# Minibinder mutations against a DUF2007 domain-containing protein

The target is a DUF2007 domain-containing protein from Actinomycetota.

Target sequence: MVVRIAIWSLFDSKTTRDELRESLADLDAPSAWLWNEGNERFGAVSFGGNQPEAFERARELIGRDPDAYEEFDAL

Starting binder sequence: MRILRLLERVQAPDPDGDEIITVDTYLVEDDDGNLDYLFRIKSDKRVYDEFEASSGLTEEQLEELAEALLKFYLRLR

All structures and binding outcomes here are computational predictions, not measurements.

## Design 1: E64Y and L69H

With E64Y and L69H in its helix, the binder ranks far lower than the starting parent sequence. Y64 keeps the glutamate's contact with target M1 and adds target A74 and L75. L69 rests against target I5, whereas H69 meets target L34, and binder F39 loses its own contact there. A polar histidine in this hydrophobic patch is a plausible cause, though the mutations are not tested separately.

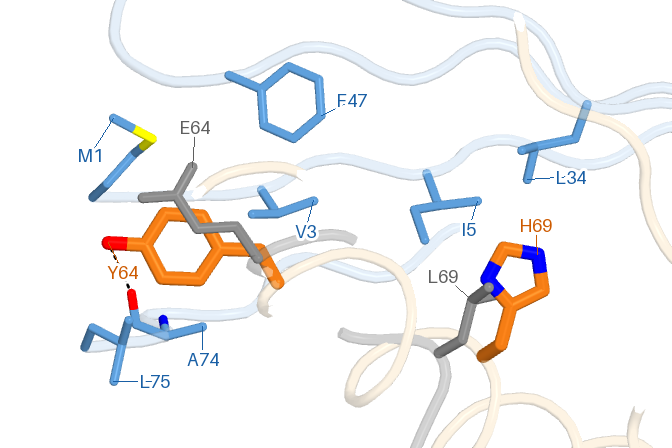
E64Y and L69H near target M1, I5 and L34, with old side chains in gray, new ones in orange and target residues in blue. In every panel, a dashed line is a polar contact in that particular model; the text follows the consensus of the predictions, so the two can differ.

## Design 2: L65A

The helix mutation L65A is predicted to bind worse than the parent sequence. Leucine reaches target V45 and F47, while alanine retains only F47. The shorter side chain probably leaves this nonpolar surface underfilled.

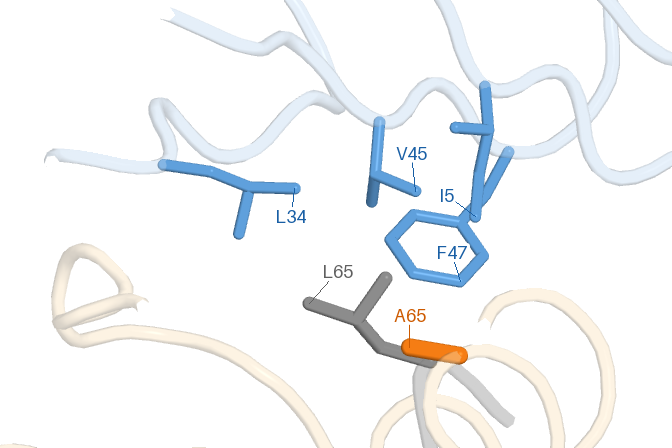
L65A beside target I5, L34, V45 and F47.

## Design 3: A53T

A53T, in the binder's fourth strand, outperforms the parent sequence in silico. Alanine only grazes target W33 and L34, but threonine hydrogen-bonds to the W33 backbone. That bond, along with threonine's preference for β-strands, likely explains the gain. A53T joins the parent sequence.

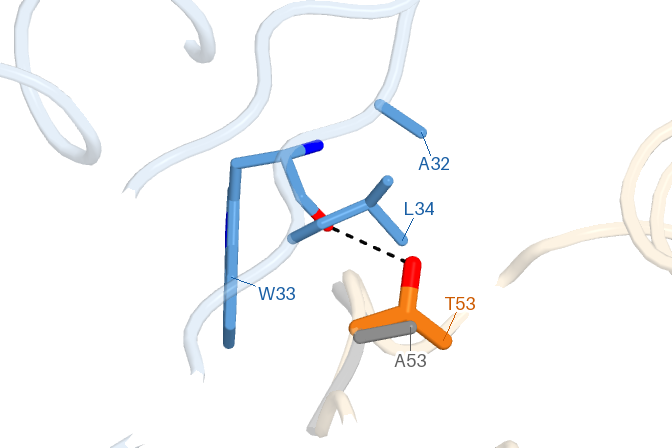
A53T beside target A32, W33 and L34.

## Design 4: F51V and F72V

Together, F51V and F72V rank far below the parent sequence. On the strand, V51 keeps target L34 and W35 but loses N36, and the bond from binder E50 to target N36 also disappears. On the helix, V72 keeps target E70 and F72 but loses target I5, I7 and A68. Valine seems too small to replace a ring at one or both sites.

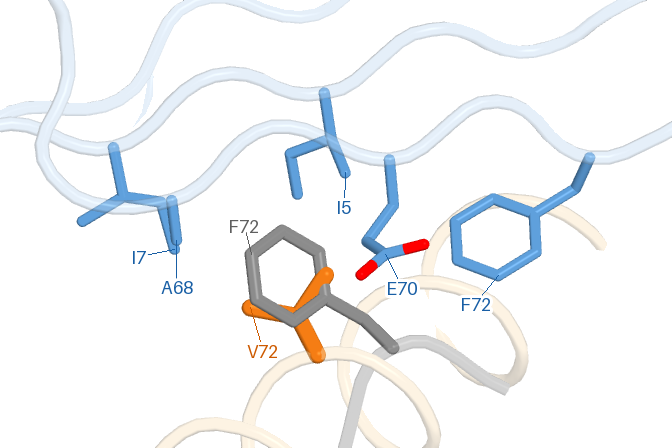
Binder F72V among target I5, I7, A68, E70 and F72.

## Design 5: D49E and E64I

The D49E and E64I design ranks about level with the parent sequence and is not carried forward. Like aspartate, E49 on the strand hydrogen-bonds to target N36 and N39 and forms a salt bridge with target R41. On the helix, I64 extends the contact with target M1 to V3, F47 and A74, yet the extra coverage brings the pair no net benefit.

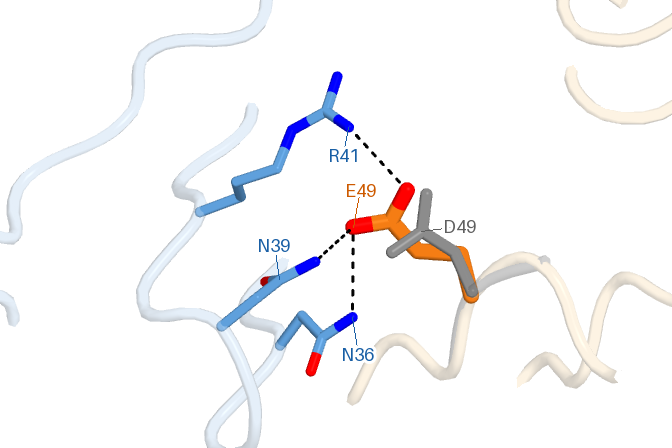
D49E facing target N36, N39 and R41.

## Design 6: D49G and E60A

Combining D49G with E60A underperforms the parent sequence in silico. Glycine gives up the hydrogen bonds to target N36 and N39 and the salt bridge to target R41, and may loosen the strand. Helix position 60 makes no lasting target contact as either residue, so D49G is the likelier cause, although it is not isolated.

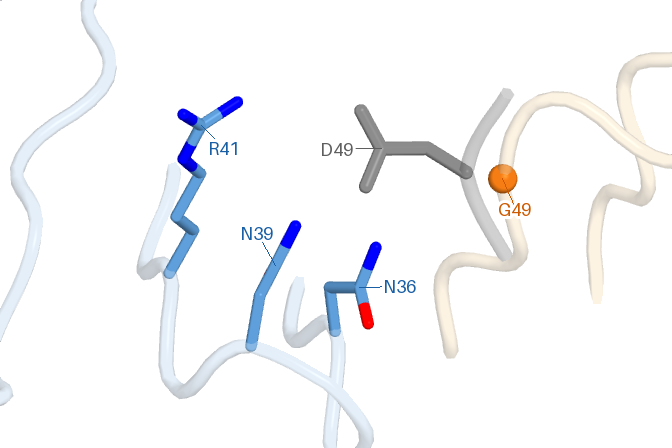
D49G with target N36, N39 and R41.

## Design 7: E52D and L76Q

A binder carrying E52D and L76Q is predicted to bind far worse than the parent sequence. D52 preserves the strand's backbone pairing with target W35 and trades contact with target W33 for a salt bridge to target R17. Near the helix end, L76 only brushes target A68, while Q76 hydrogen-bonds to target E70. Binder F39 also loses target L34, but these mixed changes do not readily explain so large a drop.

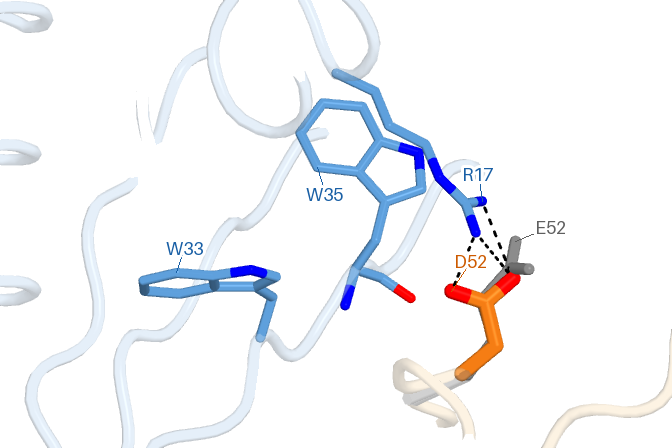
E52D near target R17, W33 and W35.

## Design 8: Q61R

On its own, the helix mutation Q61R ranks far lower than the parent sequence. Arginine keeps glutamine's contact with target F47 and adds target M1, while binder E52 loses target W33 and binder S54 loses target A32. A long, charged side chain may fit poorly here and disturb the nearby strand and loop.

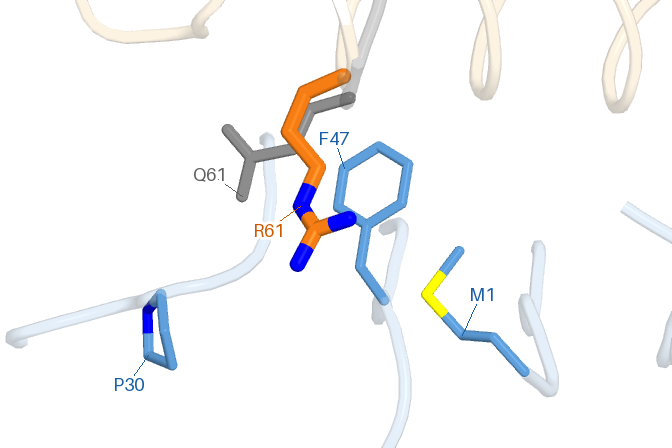
Q61R next to target M1, P30 and F47.

## Design 9: E67Q

E67Q leaves predicted binding essentially unchanged, and the parent sequence stays. Neither side chain at this helix position engages the target consistently, which may be why losing the charge matters little.

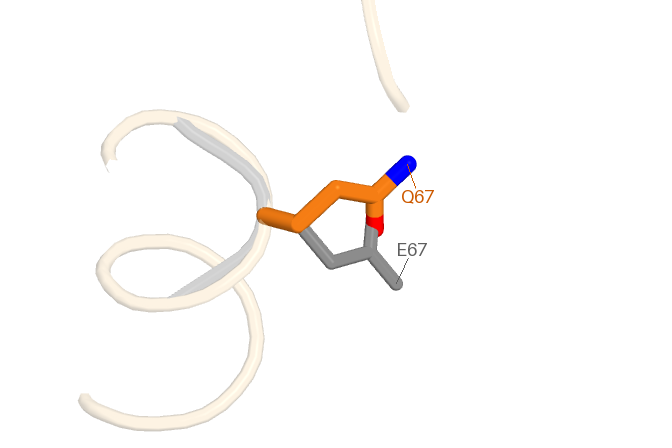
E67Q, with no target residue close enough to draw.

## Design 10: E52Y and R75Q

The pair E52Y and R75Q underperforms the parent sequence by a wide margin in silico. Y52 remains paired with the target W35 backbone, but its packing moves from target W33 to W35 and E37. On the helix, R75 forms a salt bridge with target E70, bonds to the target E71 backbone and lies against target F72, whereas Q75 only skims E70 and F72. The lost charge pair could be costly, as could the altered strand.

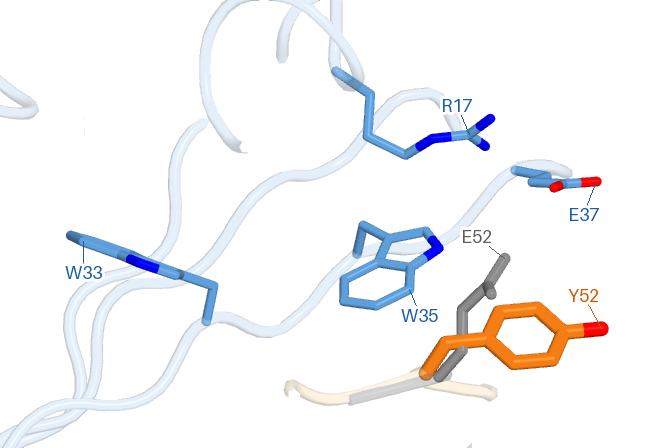
E52Y among target R17, W33, W35 and E37.

## Design 11: A68G and K71N

With A68G and K71N in the helix, the design ranks about the same as the parent sequence, which is retained. Binder A68 sits against target V3 and F72, while glycine makes only glancing contacts. N71 touches target F72 as lysine does. Neither original side chain appears essential.

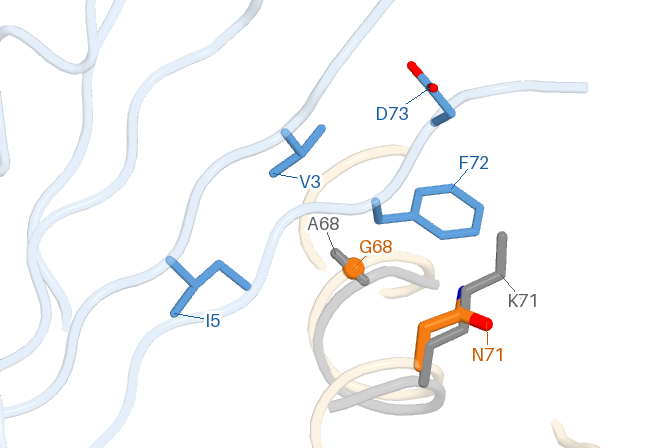
A68G and K71N near target V3, I5, F72 and D73.

## Design 12: L65F

L65F is predicted to bind much worse than the parent sequence. The ring retains target V45 and F47 but loses leucine's contact with target I5. Binder F39, D49 and F51 also lose contacts with target L34, N39 and W35, respectively. Since alanine ranks lower too, the site seems to select for leucine's size and shape.

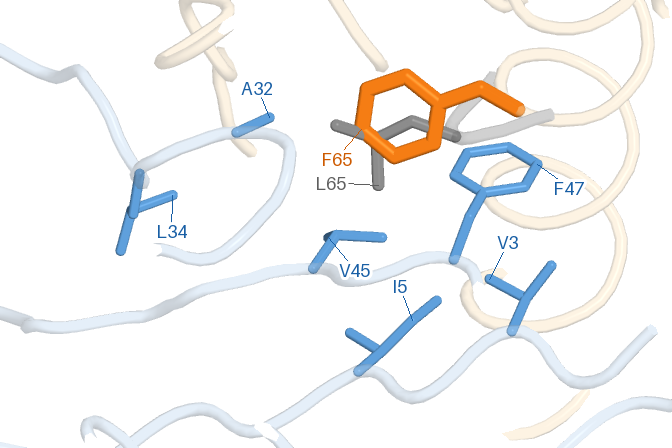
L65F among target I5, L34, V45 and F47.

## Design 13: L57R

The loop mutation L57R ranks lower than the parent sequence. Leucine lies against target A32 and F47. Arginine keeps A32 and bonds to the target S31 backbone, but leaves F47, and the same strand contacts vanish as with L65F. The new hydrogen bond apparently does not repay these losses.

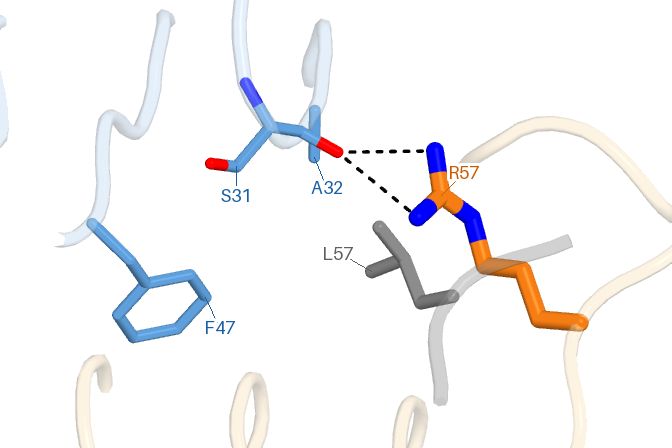
L57R beside target S31, A32 and F47.

## Design 14: F51W and S55Q

F51W with S55Q outperforms the parent sequence in silico. On the strand, tryptophan keeps phenylalanine's contacts with target L34, W35 and N36 and extends to target I7 and R41. Loop position 55 goes from no stable contact to grazing target W33. Binder E52 gains a salt bridge to target R21, though other contacts lapse, including binder L57 with target F47. The larger ring is the likelier contributor, but neither mutation is tested alone. Both join the parent sequence.

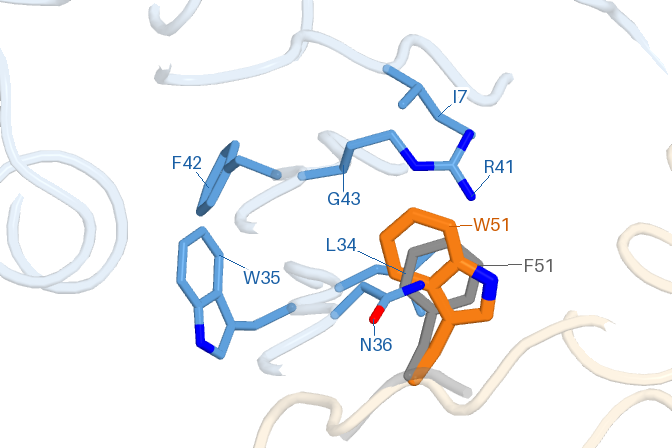
F51W among target I7, L34, W35, N36 and R41.

## Design 15: Q61R and L65A

Against the updated parent sequence, Q61R plus L65A ranks far lower. R61 still meets target F47, but A65 loses target I5 and scarcely reaches V45 and F47. Each mutation underperforms alone in an earlier background, so both may contribute.

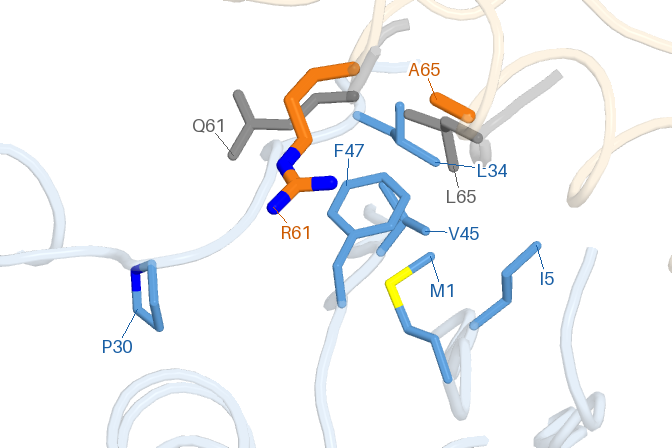
Q61R and L65A near target M1, I5, V45 and F47.

## Design 16: E52L and S54V

Predicted binding is far worse with E52L and S54V than with the parent sequence. L52 touches target L34 but loses the salt bridge to target R21 and the backbone pairing with target W35. In the loop, V54 keeps target A32 but loses all of serine's hydrogen bonds to target W33. The loss of main-chain bonds suggests that the strand pairing itself is disrupted.

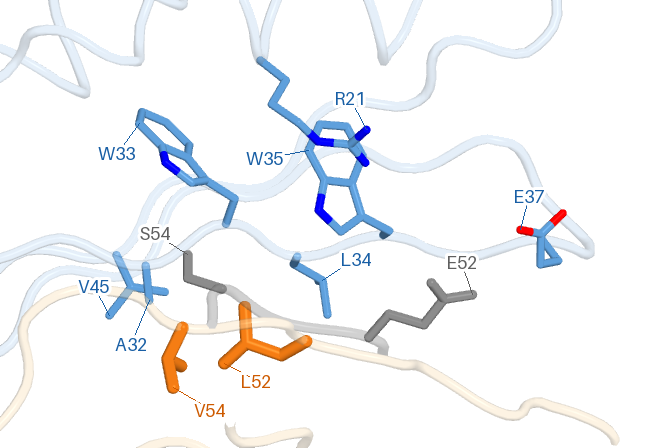
E52L and S54V along target R21, A32, W33, L34 and W35.

## What the target wants from a binder

The best binder is design 14, which carries F51W, A53T and S55Q and ranks higher than the start.

Final sequence: MRILRLLERVQAPDPDGDEIITVDTYLVEDDDGNLDYLFRIKSDKRVYDEWETSQGLTEEQLEELAEALLKFYLRLR

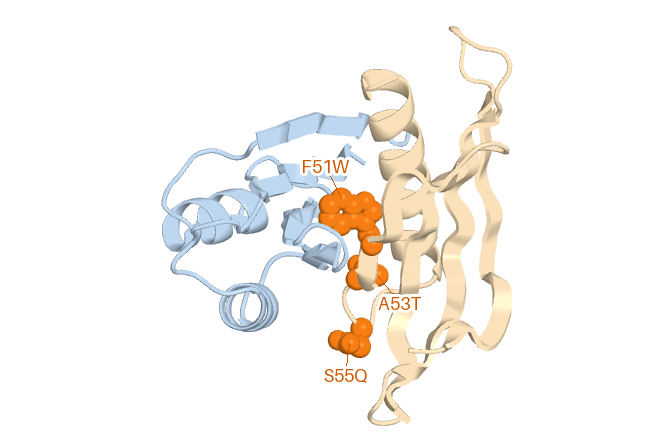
The final complex, with the target in pale blue, the binder in pale orange and side chains that differ from the start as orange spheres.

The predictions favor a binder strand and loop that pair with the backbone of target W33 and W35. Along this edge, they favor an acidic residue at binder position 49 for target R41, a large aromatic at 51, glutamate at 52, threonine at 53 and serine at 54. Only the threonine is supported by a single mutation; the rest are inferred from paired changes.

The binder helix covers a hydrophobic face that includes target I5, I7, V45 and F47. Here the predictions favor leucine at binder position 65, glutamine at 61 and leucine at 57 in the preceding loop. Paired changes also support keeping binder L69 and F72, along with R75 opposite target E70. Binder positions 64, 67, 68 and 71 appear more tolerant.

The predictions argue against shrinking the binder's interface aromatics, resizing L65, placing arginine at 57 or 61, and disturbing the backbone pairing. Added contacts alone do not ensure better predicted binding.